# Mutating a nanobody against a peptidase S26 domain-containing protein

The target was a peptidase S26 domain-containing protein from Archaea.

Target sequence: MEKLHVTIRGTSMLPSLKDGQDIICTVYCGQEISVGQVVIFTHPFDNNITAAKRVKIVNDDKLFVEGDNPDPLSSDDSHNFGYIEISSVIAVAD

Starting nanobody, numbered sequentially along the chain: QVQLVESGGGLVQAGGSLRLSCAASGSTSGISMMGWYRQAPGKQRELVAAITADDWLIYADSVKGRFTLSRDNAKNTVYLQMNSLKPEDTAVYYCNVKIGRPYWGQGTQVTVSS

Computed backbone of the complex, before any changes:
């Protein structure tokens, strides 16, 4: 199992993860994803944007994801763009 | 439609350094990620380091602290500075660029002797 170091950017995962924090992830390569895990993925509408969000719902090959930050203006997540394709996931963290 | 030109591989003694470069040309708009994978004989190709379009950095645990990935946006070029090389770093190193799907370089051999 290959572990990755990913440097978090942004504030949508506060207080859990801070901007600039290094986290240990596993490369996504088809393993099962569970509710409560954090996923690193490419934004569904802009491939220039990378995001980290927490999985709230798993529905077949789609994920509903949400930032941990309670400020509703701080997270562009599935409340805005809907479910993401699981194929857009780069890495997974517990 | 995308051409990747890799350079910088070679033979080096353990503890030494090498710098790899990869320049992307052609239809390069929309690159979401650039980086390096490697494949040793009998092993699967594995991610070494990558940088996203918005500057998220990703390193394999085995190279963190020893390898440094950097990017020159004006040239669509990534560099991998490989320090404190070990025999287990011996592999073919492949440049990778993702534009919807992955594109791969031809690979450059890195050999680290003990």
């Amino acid at each position: 199992m290959e572990k990755l170091h990913v440097t978090i950017r942004g504030t949508s995962m506060l207080p859990s993860l801070k901007d600039g924090q290094d986290i240990i992830c596993t490369v996504y390569c088809g393993q099962e994803i569970s509710v409560g895990q954090v996923v690193i993925f490419t934004h569904p509408f802009d491939n220039n944007i990378t995001a980290a969000k927490r999985v709230k719902i798993v529905n077949d090959d789609k994920l509903f994801v949400e930032g941990d930050n309670p400020d509703p203006l701080s997270s562009d997540d599935s409340h805005n763009f809907g479910y993401i394709e699981i194929s857009s996931v780069i890495a997974v963290a517990d | 439609q995308v051409q990747l030109v890799e350079s910088g591989g070679g033979l080096v003694q353990a503890g030494g350094s090498l710098r790899l470069s990869c320049a992307a040309s052609g239809s390069t708009s929309g690159i979401s990620m650039m980086g390096w994978y490697r494949q040793a004989p009998g092993k699967q190709r594995e991610l070494v380091a990558a940088i996203t379009a918005d500057d998220w950095l990703i390193y394999a645990d085995s190279v963190k602290g020893r390898f440094t990935l950097s990017r020159d946006n004006a040239k669509n070029t990534v560099y991998l500075q490989m320090n404190s090389l070990k025999p287990e770093d011996t592999a073919v190193y492949y440049c990778n660029v993702k534009i919807g799907r992955p594109y791969w370089g031809q690979g450059t051999q890195v050999t680290v002797s003990s």

All structures and binding effects described here were computed, and none was measured.

1. With D54->N + D55->E + W56->F in CDR2, the binder was predicted to hold the target far more firmly. F56 kept the tryptophan's packing against target I8, R9, I40, T50, A51 and A52, giving up V6, and the backbone of E55 hydrogen-bonded to target R9. N54 still bonded to the backbone of target T50 but no longer rested against N48, and the bonds from binder positions 52 and 54 to the T50 side chain disappeared. A neutral amide or a smaller ring may have fitted better, though this step could not separate the effects. The variant became the current lead.

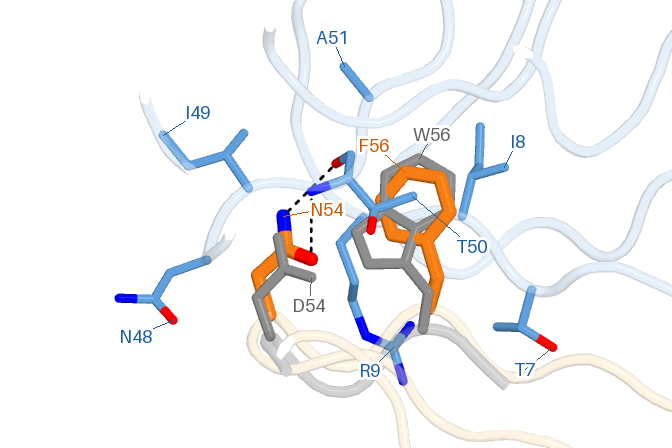
W56->F and D54->N among target T7 to R9 and N48 to A51, with old side chains gray, new ones orange and target residues blue. These views use one predicted model apiece and draw its polar contacts as dashes; the description keeps to bonds found in a majority of the models.

2. F56->V + L57->P + I58->L greatly weakened predicted binding, and the lead was kept. The variant could not be placed reliably on the target. In the lead, binder L57 paired backbone to backbone with target T7, while I58 lay against target L4 and V6. Proline lacks the amide hydrogen used in strand pairing, and valine has much less reach than phenylalanine, so either could have undermined this stretch of CDR2.

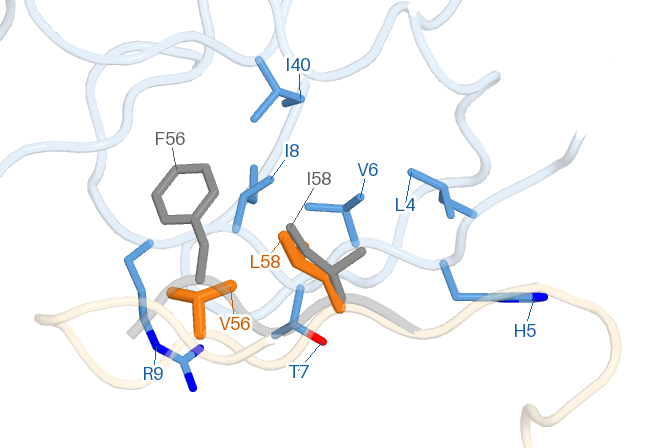
F56->V and I58->L laid onto the earlier design's pose, beside target L4 to R9 and I40.

3. The variant G30->N + P102->D gave a gain in predicted affinity. In CDR1, G30 had only grazed target N48, whereas N30 hydrogen-bonded through its backbone to target N47. Position 102, in CDR3, made no lasting contact as either proline or aspartate. The CDR1 bond offered the more visible explanation, but an indirect effect of D102 remained possible. Both mutations were carried into the current lead.

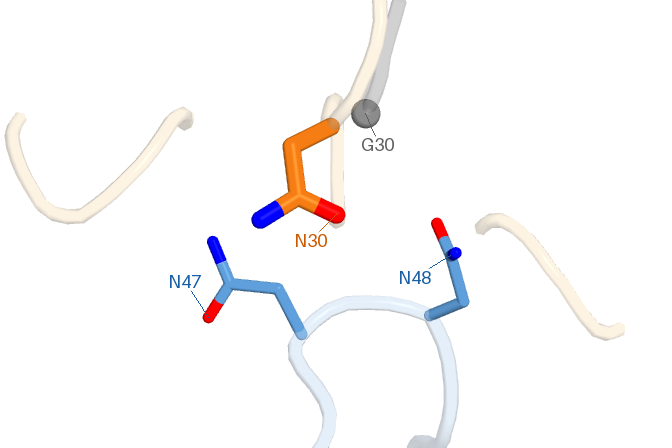
G30->N beside target N47 and N48.

4. The mutant S32->A + N54->L + L57->F showed sharply diminished binding in the prediction and was dropped. No dependable complex emerged, leaving only the old contacts as a guide: S32 against target N47, N54 against I49 and T50, and L57 paired with T7. A leucine side chain cannot hydrogen-bond to the target T50 backbone, which made position 54 a plausible but unproven cause.

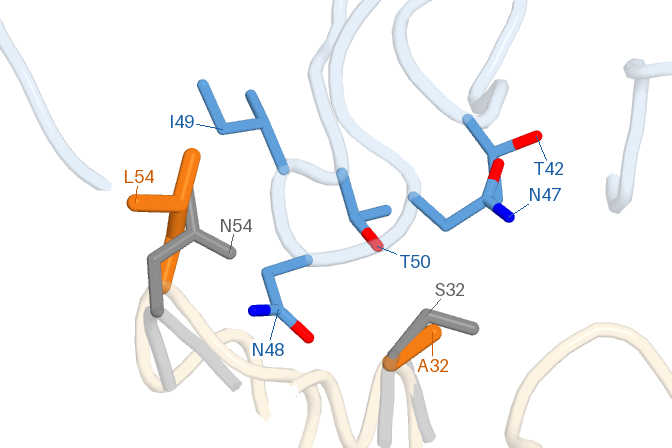
N54->L and S32->A near target T42 and N47 to T50.

5. Judged against the current lead, N30->S + L57->F + I58->F conferred essentially no change in predicted binding, so the lead stood. F57 kept the pairing with target T7, as expected of a main-chain interaction. F58 stayed against target V6 and exchanged L4 for I40 and I90, all hydrophobic partners. Meanwhile, S30 lost the bond to target N47, and F56 lost contact with target A52. Gains and losses may have cancelled, or each may have mattered little.

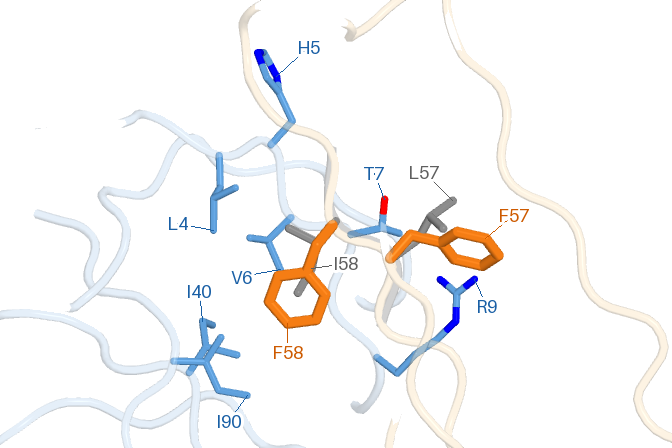
I58->F and L57->F with target L4 to T7, R9, I40 and I90.

6. Following T52->S + N54->D + G100->N, the target was expected to be bound far worse than by the lead, which was retained. The variant's position on the target was uncertain. Binder T52 and N54 had both leaned on target T50, while G100 in CDR3 had only brushed N47. Removing a methyl group and adding a negative charge beside the same threonine may have spoiled the fit.

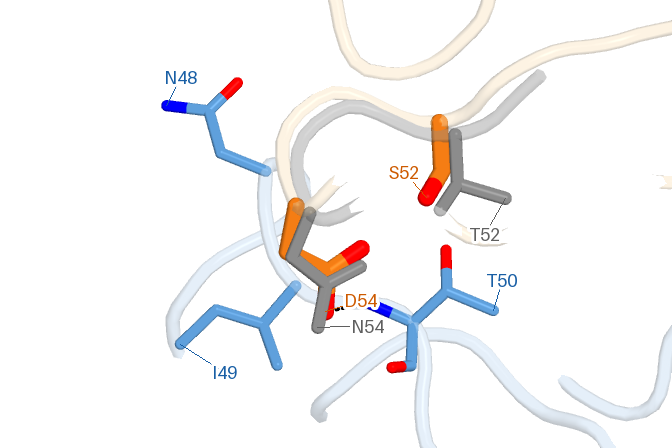
N54->D and T52->S beside target N48, I49 and T50.

7. With I31->W + N54->R, the modelled binder held the target far less firmly, and neither mutation was kept. No trustworthy binding arrangement was found. I31 in CDR1 had scarcely reached target N48, while N54 had sat close against target I49 and T50. Both replacements were much larger, and arginine added a charge, so crowding at this target loop was one reasonable inference.

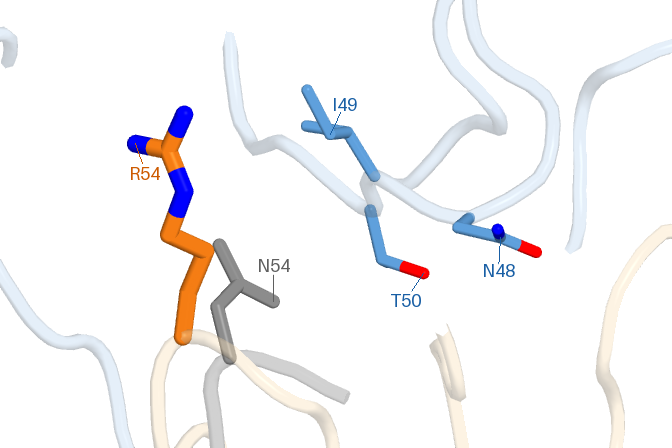
N54->R next to target N48, I49 and T50.

8. N54->S + E55->Y + G100->L markedly weakened computed binding and was set aside. S54 hydrogen-bonded to the backbones of target N48 and T50 and still rested on T50, but it no longer covered I49. Y55 and L100, like the residues they replaced, hardly met the target. Serine may have been too short to replace asparagine, and the larger side chains brought no evident packing in return.

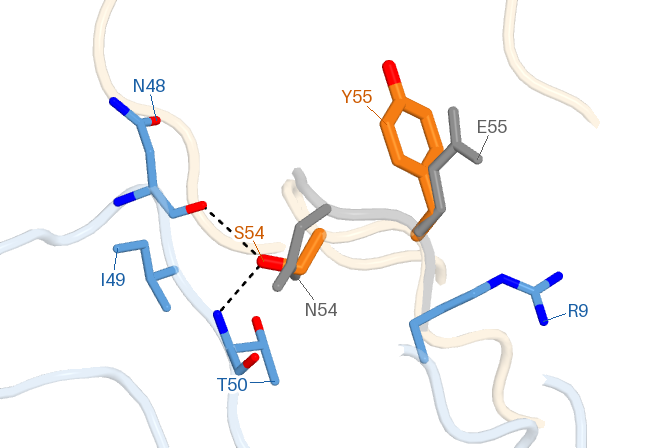
N54->S and E55->Y with target R9 and N48 to T50.

9. The variant M33->F + F56->I suffered a large loss of predicted affinity, leaving the lead unchanged. Position 33 in CDR1 had no consistent contact before or after. I56 touched target R9 and T50 but lost I8, I40, A51 and A52, and binder N54 ceased to pack against T50. This suggested that hydrophobicity alone was insufficient at position 56, where a branched chain did not cover what a flat ring had, although F33 may also have contributed.

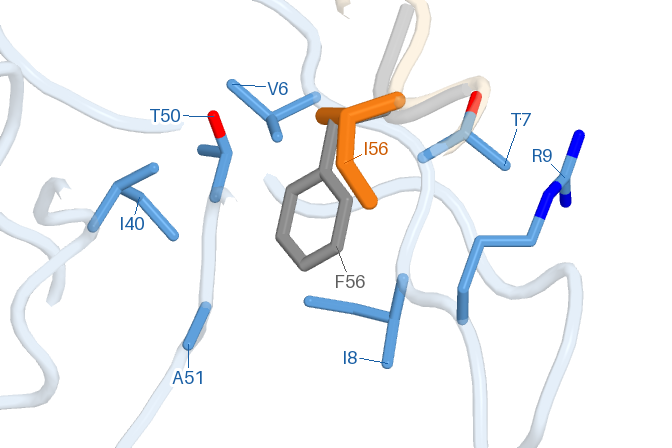
F56->I among target V6 to R9, I40, T50 and A51.

10. In the mutant F56->S + L57->R + Y59->R, predicted binding was severely diminished, and the lead stayed. The variant had no well-defined placement. Serine removed the ring that had lain against target I8, I40 and their neighbours. The arginines occupied positions that had paired with target T7 and H5, bringing positive charge toward a segment bearing K3 and R9. Lost packing and repulsion were both possible causes.

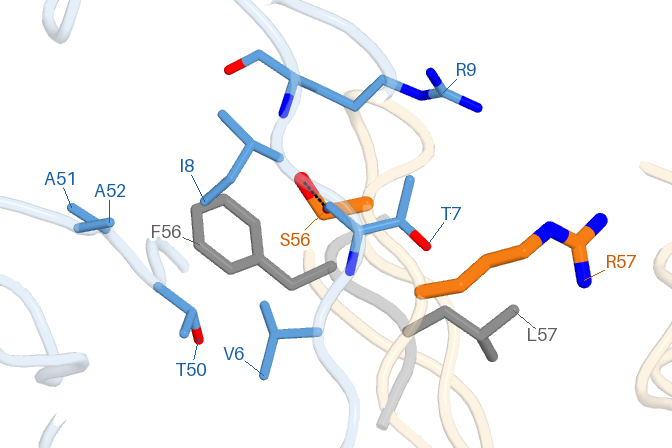
F56->S and L57->R near target V6 to R9 and T50 to A52.

11. Compared with the current lead, A53->G + F56->N conferred much poorer predicted binding and was discarded. G53 lost most of alanine's contact with target N48. N56 hydrogen-bonded to the backbone of target T7 but retained none of the ring's packing, while binder N54 gained a main-chain bond with target N48. The new polar contacts apparently could not make up for the lost nonpolar ones.

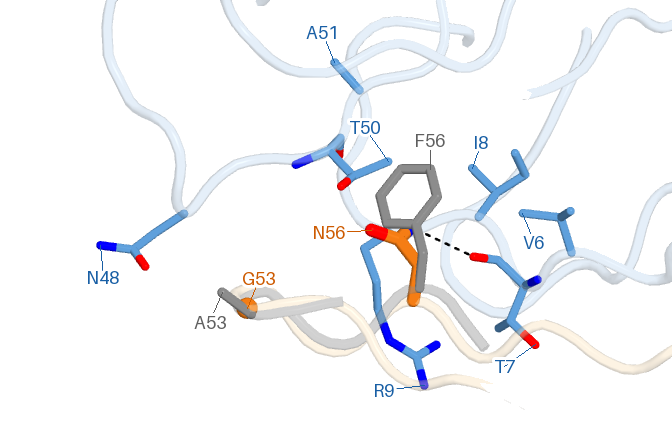
F56->N and A53->G with target V6 to R9, N48, T50 and A51.

12. After N30->G + I31->T + N54->D, the target was predicted to be bound far worse than by the lead, which remained in place. G30 lost the bond to target N47, T31 stayed at the fringe of N48, and F56 slipped off target A52. D54 kept asparagine's contacts and added a hydrogen bond to the side chain of target T50. These modest shifts did not readily explain so large a loss; the cost of stripping water from a carboxylate may have played a part.

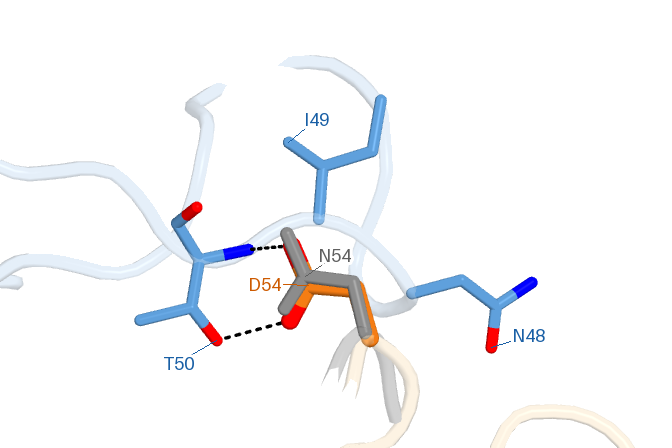
N54->D beside target N48, I49 and T50.

13. With E55->F + Y59->Q, the binder was computed to hold the target less firmly, and the pair was not adopted. F55 made a backbone hydrogen bond to target R9, which E55 only skimmed in the current lead. Q59 preserved the main-chain pairing with target H5, but binder framework residue D61 no longer lay against target K3. Tyrosine may have helped position that stretch, or glutamate may have better suited the nearby positive charge of R9.

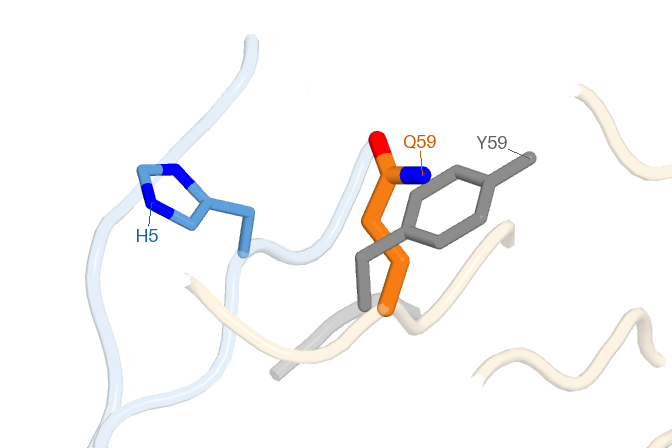
Y59->Q beside target H5.

14. N30->Y + S32->Y strongly weakened predicted binding, so the lead was unchanged. The modelling settled on no convincing complex. Both original CDR1 residues had met target N47, N30 through a backbone hydrogen bond and S32 through close packing. There may have been too little room for bulky aromatic rings here, although neither was tested alone.

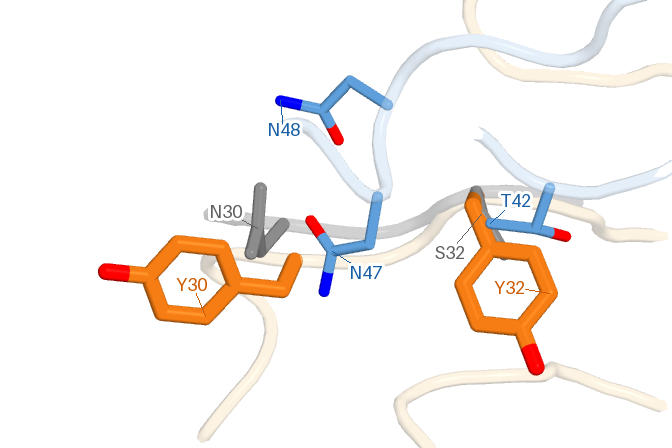
S32->Y and N30->Y near target T42, N47 and N48.

15. For the variant N30->L + A53->L + L57->H, predicted affinity fell steeply, and none of the mutations was retained. H57 still paired with target T7, and L53 still rested against target N48. The visible losses lay at target N47, which no longer bonded to binder position 30 or touched S32. The leucines may have displaced CDR1 from this polar loop, but a cost from histidine could not be excluded.

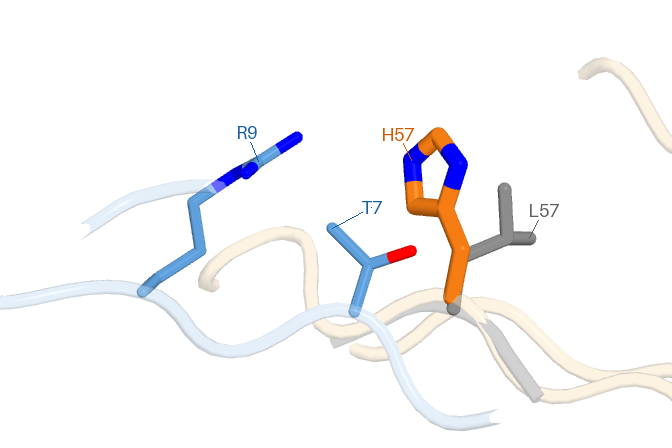
L57->H with target T7 and R9.

16. The mutant N30->G + N54->D + F56->W had greatly diminished predicted binding and was not kept. These reversions nevertheless broadened the interface. W56 added target V6, D54 added N48, both D54 and T52 bonded to the side chain of target T50, and G30 kept the bond to N47. Binder M33 and L47 also reached target I90 and V27, respectively. The contacts therefore did not explain the result. A penalty for charge at position 54 would fit steps 1, 6 and 12 as well, though that mutation was never isolated.

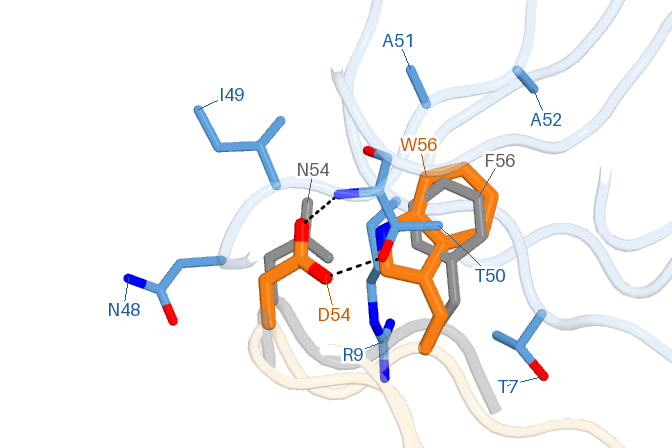
F56->W and N54->D among target T7, R9 and N48 to A52.

17. Relative to the current lead, F56->L + Y59->L conferred much weaker modelled binding and was passed over. L59 maintained the backbone pairing with target H5. L56, however, rested only against target T50, leaving I8, R9, I40, A51 and A52. As with isoleucine in step 9, an aliphatic side chain seemed a poor substitute for the ring, although removing Y59 may have added to the loss.

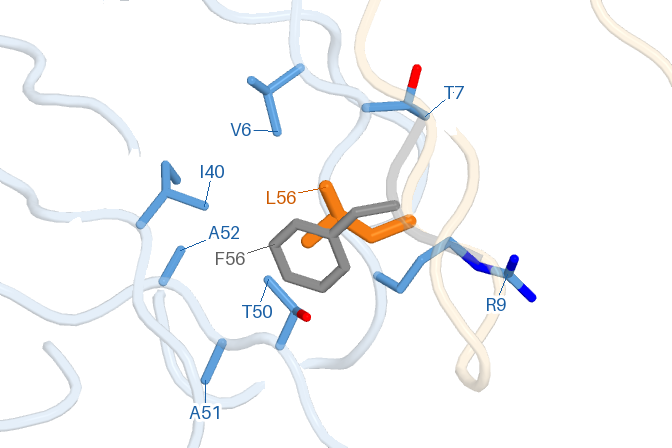
F56->L with target V6, T7, R9, I40 and T50 to A52.

18. Following T52->P + L57->E + Y59->I, the target was expected to be bound much worse than by the lead, which was kept. No reliable bound structure was obtained. T52 had touched target T50, while L57 and Y59 had paired with target T7 and H5. Proline may have distorted CDR2, and the other replacements may have unsettled the paired strand, but no new contacts were available to check this.

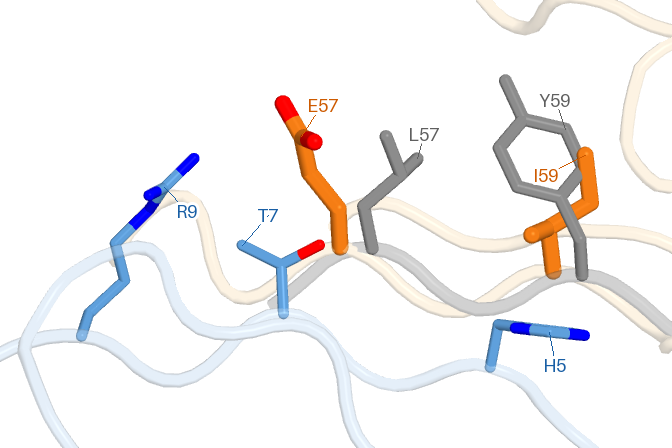
L57->E and Y59->I beside target H5, T7 and R9.

The best design overall was the lead from step 3, carrying G30->N + D54->N + D55->E + W56->F + P102->D. It was predicted to bind far better than the starting nanobody, and its interface was modelled with confidence.

Final sequence: QVQLVESGGGLVQAGGSLRLSCAASGSTSNISMMGWYRQAPGKQRELVAAITANEFLIYADSVKGRFTLSRDNAKNTVYLQMNSLKPEDTAVYYCNVKIGRDYWGQGTQVTVSS

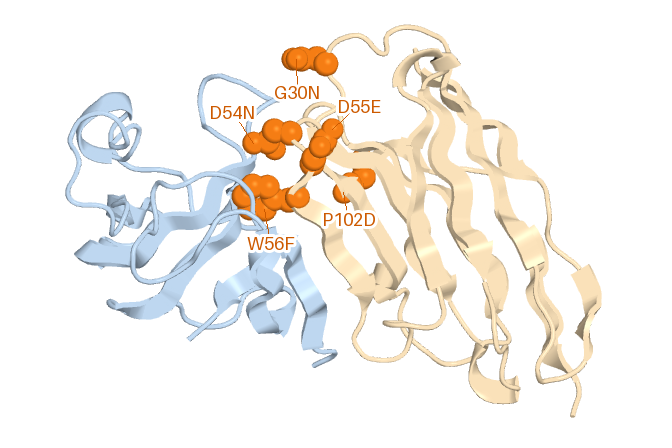
The whole final complex, with the target pale blue, the binder pale orange and side chains that differ from the start as orange spheres.

The predictions favored a binder that paired its backbone with the target's N-terminal strand: binder L57 with target T7, Y59 with H5, and D61 with K3. Hydrophobic binder residues supported this pairing, with I58 against target L4 and V6 and framework L47 against L4, while binder K64 formed a salt bridge with target D22. Phenylalanines at 57 and 58 were tolerated in one combination, whereas every variant lacking Y59 fared worse.

Among side chains, the predictions most consistently favored phenylalanine at binder position 56, against target I8, R9, I40 and T50 to A52, and neutral asparagine at 54, against target I49 and the T50 backbone. Compact residues at binder positions 30, 32, 52 and 53 suited the target's N47 to T50 segment. Because mutations always came in groups, these preferences remained inferences. On that basis, the predictions argued against nonaromatic residues at 56, charge or a change of size at 54, proline within CDR2, and bulk beside target N47 and N48.